# Mutating a minibinder against a Chloroflexota protein

## The starting design

The starting design was a 63-residue minibinder with three helices, modelled against a pyridoxamine 5'-phosphate oxidase N-terminal domain-containing protein from Chloroflexota.

Target sequence: MVQMSQIQVESFFQTPRFAVFGTNSADGPPQLTTVWFLYESGAVYVGIEKRSVKHRNLTRDPRMALCIDGDHPDGRTVVVYGVAEVIESGAPKFDQINWRLVRRYHDSDDEARQYQESMRDVDSVLIKITPNRIVGLDYGAEQA

Starting binder sequence: MAKLISEVYKEAKRLVDEAGAEIDVFDLFQVFYIPVPKLDEETNKKKAKKFIEFIIDEIEAMK

Folding the sequences together gives this model.
Amino acid sequence: MVQMSQIQVESFFQTPRFAVFGTNSADGPPQLTTVWFLYESGAVYVGIEKRSVKHRNLTRDPRMALCIDGDHPDGRTVVVYGVAEVIESGAPKFDQINWRLVRRYHDSDDEARQYQESMRDVDSVLIKITPNRIVGLDYGAEQA
Amino acid sequence: MAKLISEVYKEAKRLVDEAGAEIDVFDLFQVFYIPVPKLDEETNKKKAKKFIEFIIDEIEAMK
């Protein structure tokens, strides 16, 4: 088992895996949901519905965790800890980041555009997470 | 395909909102959606029906 370097973590983020997003409920347990994610320029981005449990939890307590597992037999897992910032749909860079987030989960620009058009009436926000701690482990790697 | 995608999401959200259920439909929908572009229309309609049935079951379980 080896701790992943920053470069190895950033490379791991390039595959559009599902991530588990954890937020803090008022009384517990934590809310966990599966999300799409994008890593870009030192931050993680997740799209959520504005009227959601997740959004209410983050409004009350912006601390969060995100777990990205490579799935057996990959052997890698990455956990991101950070504080959530909300980017509203009318804010600068929302459309650009949201496009890149959506596009990475599709095989073509046309499929991604069709998805966005289908979902254009959804009232969503982007959650920007600047990591304050990243734990990356590679169980399949041996320390030299 | 676009019509099925938007109709499934809107119906699931409507059911959850009408019930006042604390379910984050968008996240569940994103998981349901992943295989949709790669499957035929008949298969996607069957999956959509099962997804809506799951949402109804979750709403009922929360009562």
């Amino acid at each position: 088992m080896v701790q992943m370097s920053q470069i190895q973590v950033e490379s791991f983020f390039q595959t559009p895996r599902f991530a588990v997003f954890g937020t803090n409920s008022a009384d517990g347990p934590p809310q966990l949901t599966t999300v799409w994610f994008l890593y870009e320029s030192g931050a993680v981005y997740v799209g959520i519905e504005k009227r959601s449990v997740k959004h209410r939890n983050l409004t009350r307590d912006p601390r969060m965790a995100l777990c990205i597992d490579g799935d057996h037999p990959d052997g890698r897992t990455v956990v991101v800890y950070g504080v959530a910032e909300v980017i509203e749909s009318g804010a600068p860079k929302f459309d650009q980041i949201n496009w890149r987030l959506v596009r990475r989960y599709h095989d073509s620009d046309d499929e991604a555009r069709q998805y966005q058009e289908s979902m254009r009436d959804v009232d969503s926000v982007l959650i920007k997470i600047t990591p304050n701690r990243i734990v990356g482990l590679d169980y399949g790697a041996e320390q030299a | 395909m676009a019509k099925l995608i938007s109709e499934v999401y809107k119906e699931a959200k409507r059911l959850v909102d009408e019930a006042g259920a604390e379910i984050d439909v968008f996240d569940l929908f994103q998981v349901f959606y992943i295989p949709v572009p790669k499957l035929d229309e008949e298969t996607n309609k069957k999956k959509a029906k099962k997804f809506i049935e799951f949402i109804i079951d979750e709403i009922e379980a929360m009562k």

The binder's first helix lay along target residues Gln114 to Val122 and also reached Glu49 and Arg51. The following loop met the target from Ser52 to Arg56. The second helix crossed target strands and extended to a largely aromatic patch formed by Phe18, Trp36, Tyr105, His106 and Tyr115.

All structures and changes in binding described here came from computation, and none was measured. Each trial mutated the incumbent, the best design up to that point, and was compared with it.

## Trial 1: D27Y+Y33R

Binder Asp27 hydrogen-bonded to target Thr33 and formed a salt bridge with Lys54. Binder Tyr33 lay against target Trp36, His106 and Tyr115, hydrogen-bonding to the histidine. Replacing both was predicted to be severely damaging, and no reliable pose emerged. Losing either the charge pair or the aromatic packing could have been responsible.

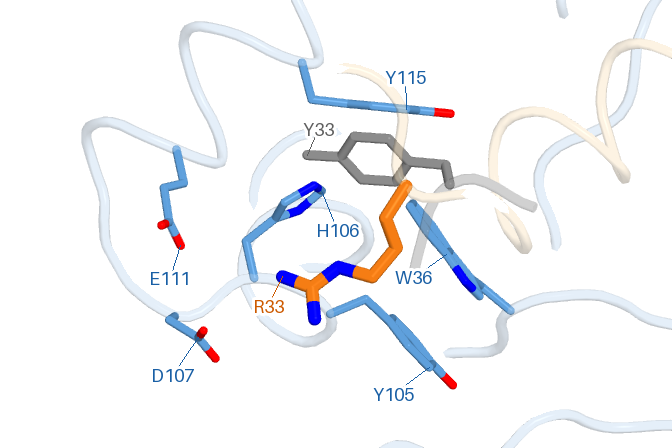
Close-up of Y33R near target Trp36, His106 and Tyr115, with the old side chain gray, the new one orange and target residues blue. Here and below, any dashes link polar atoms that lie close in one sampled model; the discussion ignores those that don't recur across predictions.

## Trial 2: F26L+P37L

In the second helix, binder Phe26 contacted target Gly47, Ile48, Glu49, Met119 and Val122, while binder Pro37 grazed target Glu111. The two leucines were predicted to be advantageous and were carried forward.

Leu26 retained target Ile48 and Glu49, and Leu37 only brushed His106. The backbones of binder Val25 and Leu26 now hydrogen-bonded to target Glu49, and binder Gln30 bonded to target Tyr115. A smaller residue at 26 may have let the helix settle closer, though removing proline may also have helped.

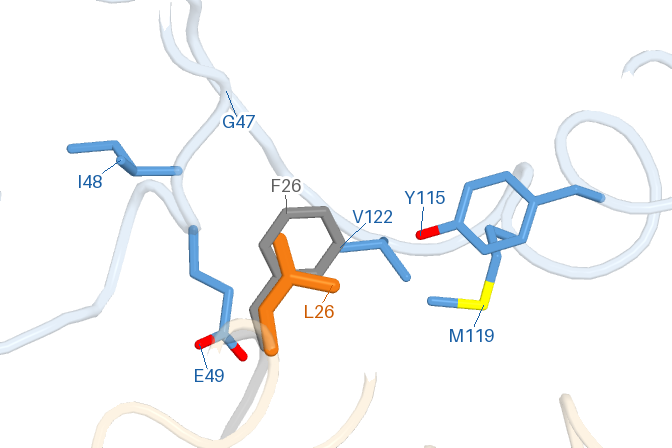
F26L beside target Ile48, Glu49, Met119 and Val122.

## Trial 3: D27L

This mutation replaced only binder Asp27, the partner of target Thr33 and Lys54. Leucine was predicted to be highly damaging, leaving the binder without a dependable placement. It is close to aspartate in size but can form neither a side-chain hydrogen bond nor a salt bridge, so polar chemistry probably mattered here.

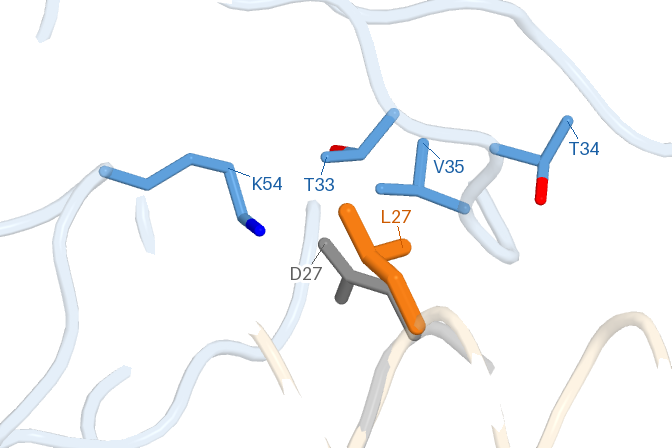
D27L, laid onto the earlier design's pose, with target Thr33 and Lys54.

## Trial 4: I23V+V31R

Binder Ile23, in the loop, lightly touched target Val53, and binder Val31 rested on target Phe18. The pair was predicted to be tolerated, with no clear gain, so the incumbent stayed. Val23 made no persistent contact, while Arg31 still met target Phe18. The hydrocarbon portion of arginine may have substituted for valine.

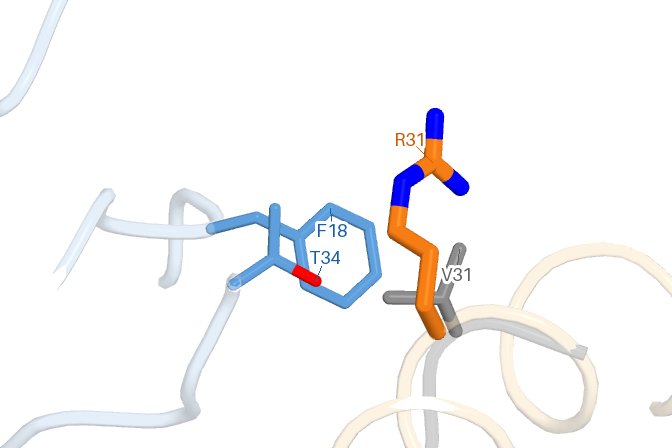
V31R next to target Phe18 and Thr34.

## Trial 5: I23V+Q30F

The same shortening of binder Ile23, near target Val53, accompanied a mutation of binder Gln30, which lay on target Trp36 and hydrogen-bonded to Tyr115. The prediction was strongly damaging, and the complex could not be modelled with confidence. Since I23V had appeared in a tolerated pair, Phe30 was the likelier cause. Its rigid ring cannot replace the hydrogen bond and may have crowded the site.

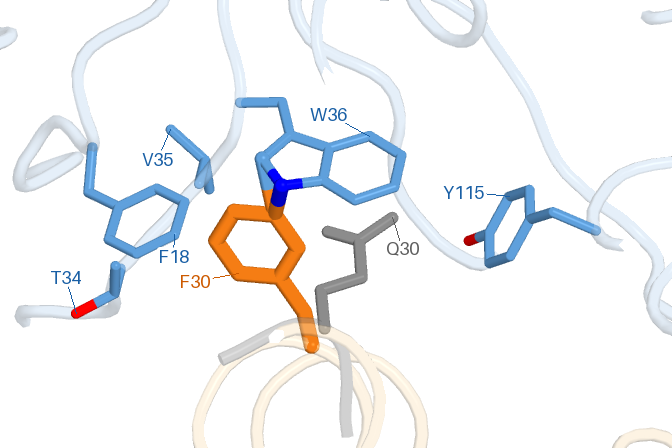
Q30F among target Phe18, Trp36 and Tyr115.

## Trial 6: L26G

Binder Leu26 sat against target Ile48 and Glu49, with a backbone hydrogen bond to the latter. Glycine was predicted to be very damaging and yielded no trustworthy pose. Both phenylalanine and leucine had supported a complex, suggesting a need for hydrophobic bulk. Glycine may also have loosened the start of the helix.

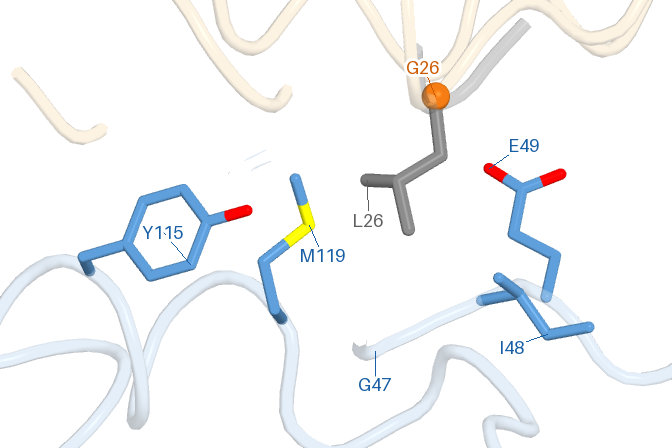
L26G with target Gly47, Ile48 and Glu49.

## Trial 7: A2I+S6A

Binder Ala2 and Ser6, one turn apart in the first helix, each made only slight contact with target Ser118. Mutating them together was predicted to be advantageous, and this design became the incumbent. Ile2 reached target Glu111, Gln114 and Tyr115, while Ala6 fitted against Ser118 and Met119. The more hydrophobic face probably covered the target helix better.

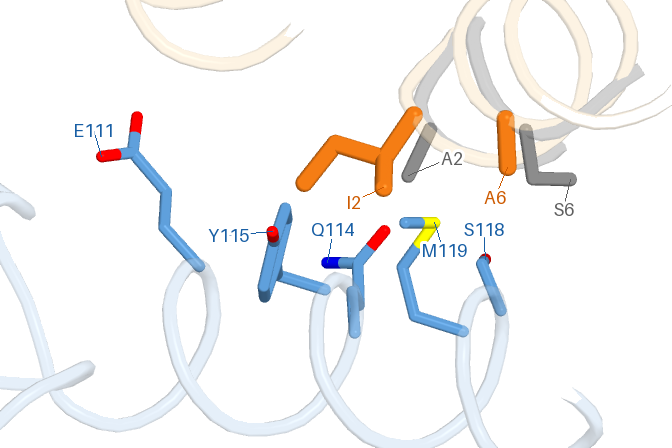
A2I+S6A facing target Glu111, Gln114, Tyr115, Ser118 and Met119.

## Trial 8: I2A

Binder Ile2, which spanned target Glu111, Gln114 and Tyr115, was returned to alanine while Ala6 remained. The reversal was predicted to be damaging. Ala2 made a backbone hydrogen bond to target Ser118 but lost all of that packing. This isolated a contribution from Ile2, probably through its greater nonpolar surface.

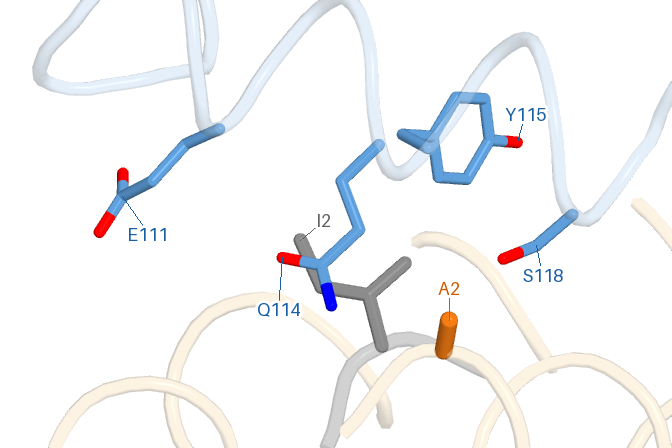
I2A near target Glu111, Gln114, Tyr115 and Ser118.

## Trial 9: I5L

Binder Ile5 had touched target Ser118 at the start but no longer made a lasting contact. Its conversion to leucine was predicted to be advantageous and was retained. Leu5 also stayed clear of the target, and binder Phe29 lost its packing on target Met119, so the contacts did not explain the gain. Leucine's greater preference for helices was one possibility.

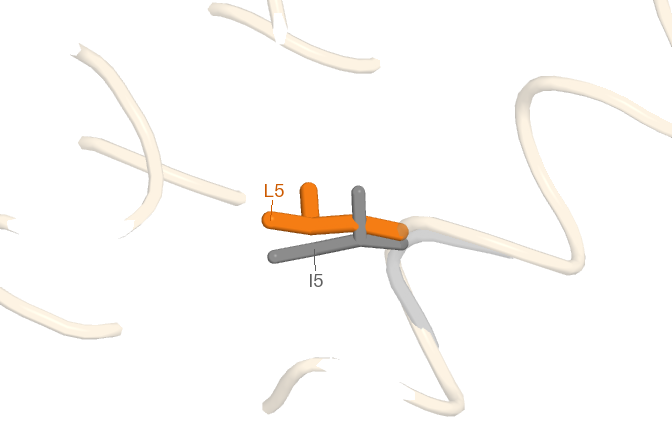
I5L, with no target residue close enough to be drawn.

## Trial 10: I2K

Lysine replaced binder Ile2 opposite target Glu111, Gln114 and Tyr115, and the predicted effect was damaging. Of those partners Lys2 kept only Gln114, forming no salt bridge with Glu111. Binder Ala6 also lost target Met119. As with alanine, the result suggested that this site favored a bulky nonpolar side chain.

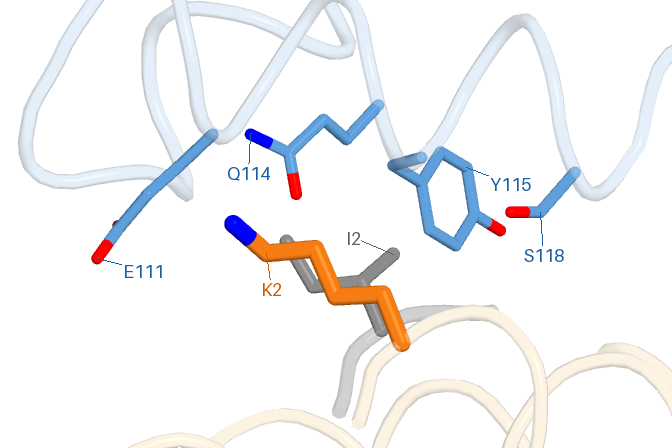
I2K opposite target Glu111, Gln114 and Tyr115.

## Trial 11: A6S+I34D

Binder Ala6 contacted target Ser118 and Met119, and binder Ile34 nestled among target Phe18, Trp36 and Tyr105. These polar replacements were predicted to be damaging. Ser6 kept only Ser118, and Asp34 only Phe18. Placing a carboxylate among aromatic rings was probably costly, but its effect was not separated from that of the serine.

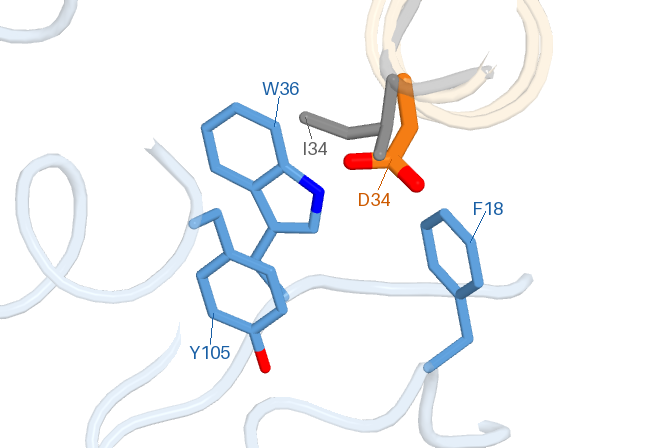
I34D among target Phe18, Trp36 and Tyr105.

## Trial 12: K3Q+Y9L

Binder Lys3 skimmed target Ser118, whereas binder Tyr9 hydrogen-bonded to target Glu49 and lay against it, Met119 and Val122. Together the mutations were predicted to be severely damaging. Gln3 touched the target as lightly as before, but Leu9 retained only Met119. The loss of tyrosine's reach and hydroxyl group was the more plausible explanation.

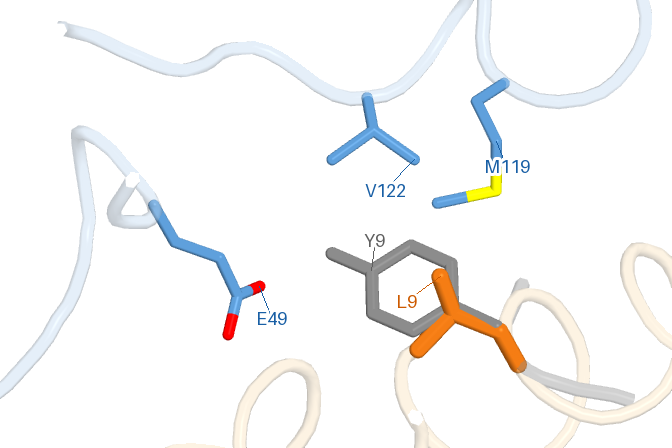
Y9L with target Glu49, Met119 and Val122.

## Trial 13: N44I

Binder Asn44, in the third helix, had no regular contact with the target. Isoleucine there was predicted to be advantageous, giving a new incumbent. Ile44 likewise remained off the interface, although the backbone of binder Gln30 gained a hydrogen bond to target Trp36. Any benefit was presumably indirect, perhaps through packing within the binder.

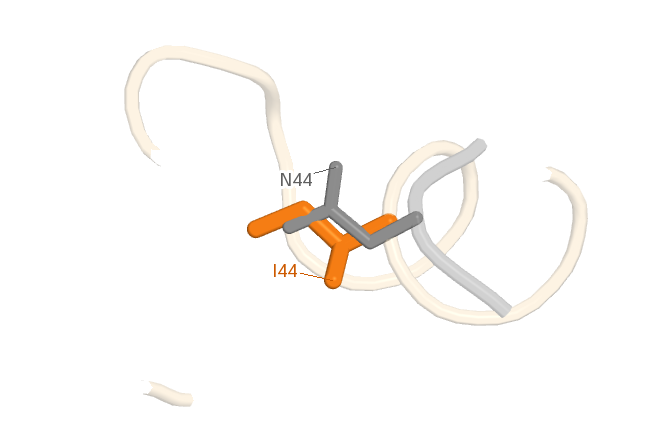
N44I, with no target residue near enough to be shown.

## Trial 14: I2L+D24A

Binder Ile2 covered target Glu111, Gln114 and Tyr115. Binder Asp24, in the loop, hydrogen-bonded to target Gln31 and the backbone of Val53 and Lys54, and formed a salt bridge with Lys54. The combination was predicted to be highly damaging.

Leu2 kept only target Gln114, and Ala24 made just glancing contacts. Losing the aspartate's polar network probably outweighed any relief from removing its charge near target Glu49, although leucine's different shape may have contributed.

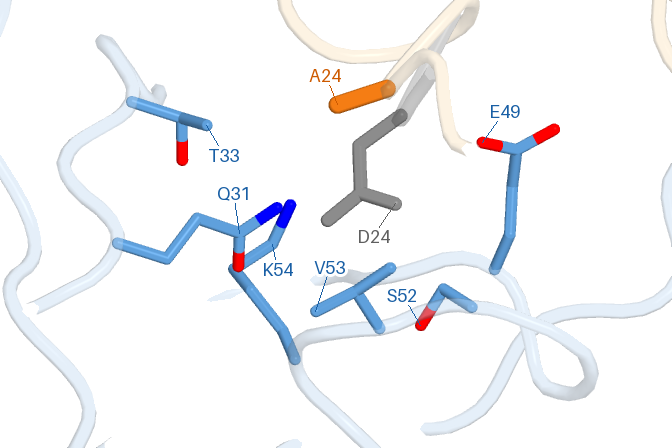
D24A near target Gln31, Glu49, Val53 and Lys54.

## Trial 15: D27E+F29S

Binder Asp27 engaged target Thr33 and Lys54, while binder Phe29 only grazed target Tyr115. Prediction rated this pair strongly damaging and found no convincing pose. Glutamate preserves the charge but may have been too long for the site. Alternatively, serine at 29 may have weakened the binder's own packing.

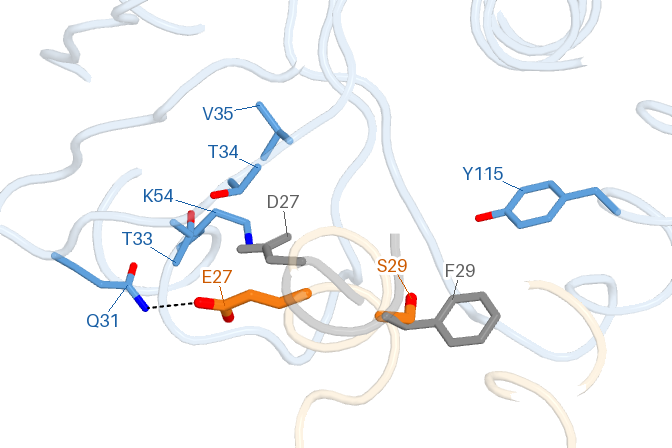
D27E+F29S with target Thr33, Lys54 and Tyr115.

## Trial 16: M62Q

Binder Met62, near the end of the third helix, had no consistent target partner. Glutamine was predicted to be tolerated, leaving binding essentially unchanged, and was not adopted. It too stayed off the interface, which probably explained the neutral result.

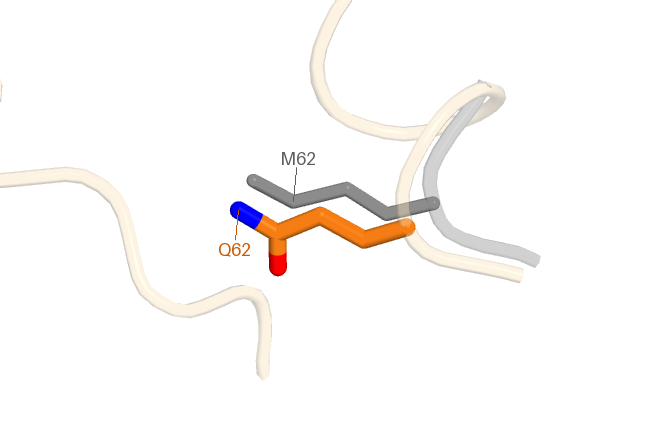
M62Q, with no target residue within drawing range.

## Trial 17: K3E

This mutation reversed the charge of binder Lys3, which brushed target Ser118. The reversal was predicted to be tolerated without benefit, so the incumbent stood. Glu3 made the same faint contact. Charge here seemed unimportant, which supported attributing the loss in trial 12 to Y9L.

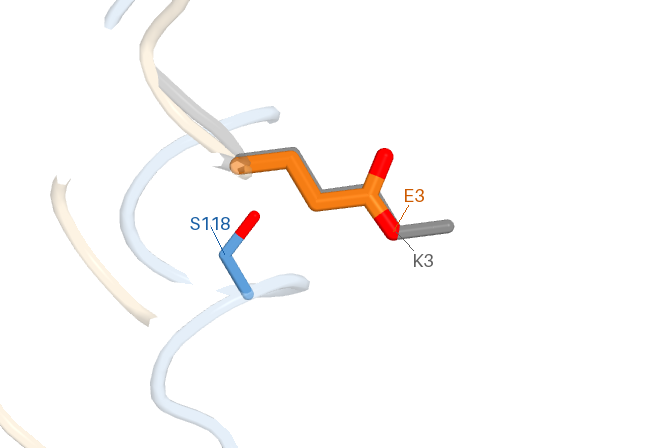
K3E beside target Ser118.

## Trial 18: V31A+L37E

Binder Val31 rested on target Phe18 and Thr34, and binder Leu37 lightly touched target His106 and Glu111. Changing both was predicted to be damaging. Ala31 scarcely reached its partners, and Glu37 placed a negative charge near target Glu111. Reduced packing, repulsion or both could have accounted for the loss.

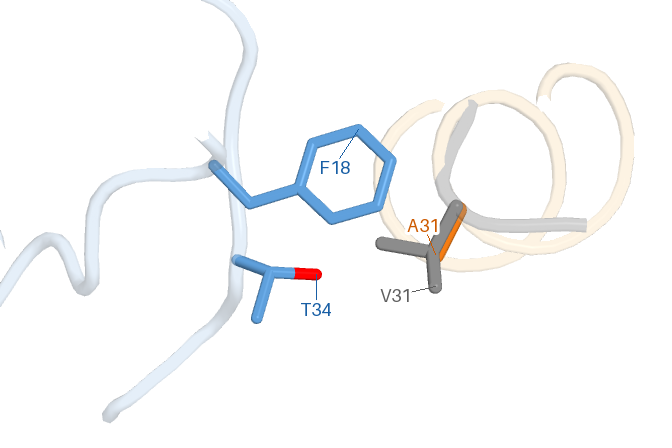
V31A next to target Phe18 and Thr34.

## The final design

The best design came from trial 13 and carried A2I+I5L+S6A+F26L+P37L+N44I. Its interface was modelled with confidence, and it was predicted to bind far better than the starting design.

Final binder sequence: MIKLLAEVYKEAKRLVDEAGAEIDVLDLFQVFYIPVLKLDEETIKKKAKKFIEFIIDEIEAMK

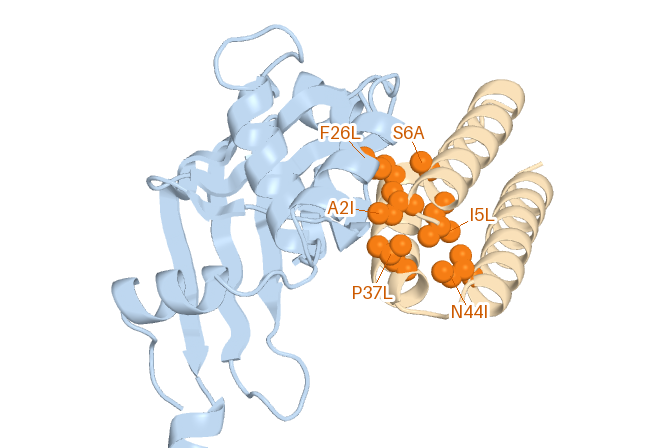
The whole final complex, with the target pale blue, the binder pale orange and side chains that differ from the start as orange spheres.

## What the predictions favored

At the center of the interface, the predictions favored binder Asp24 and Asp27, both pairing with target Lys54 and hydrogen-bonding nearby. Every variant that replaced either fared much worse, although only D27L was tested alone. Beside them, position 26 called for hydrophobic bulk against target Ile48 and Glu49, with leucine in the best design.

Along the first helix, the preferred binder residues were isoleucine at 2 against target Tyr115, small nonpolar alanine at 6, and tyrosine at 9 to link target Glu49 with Met119 and Val122. On the target's aromatic patch, the best design kept polar Gln30, aromatic Tyr33 and aliphatic Val31 and Ile34, though all were varied only in pairs. Salt bridges from binder Lys10, Lys13, Glu22 and Lys38 were present but untested. Leu5 and Ile44 helped without steady target contact, while positions 3 and 62 accepted substitution.

The predictions argued against leucine at 27, glycine at 26, and alanine or lysine at 2. With less certainty, they also disfavored phenylalanine at 30, a shorter nonpolar residue at 9, and acidic side chains among the target's aromatic rings or beside its Glu111.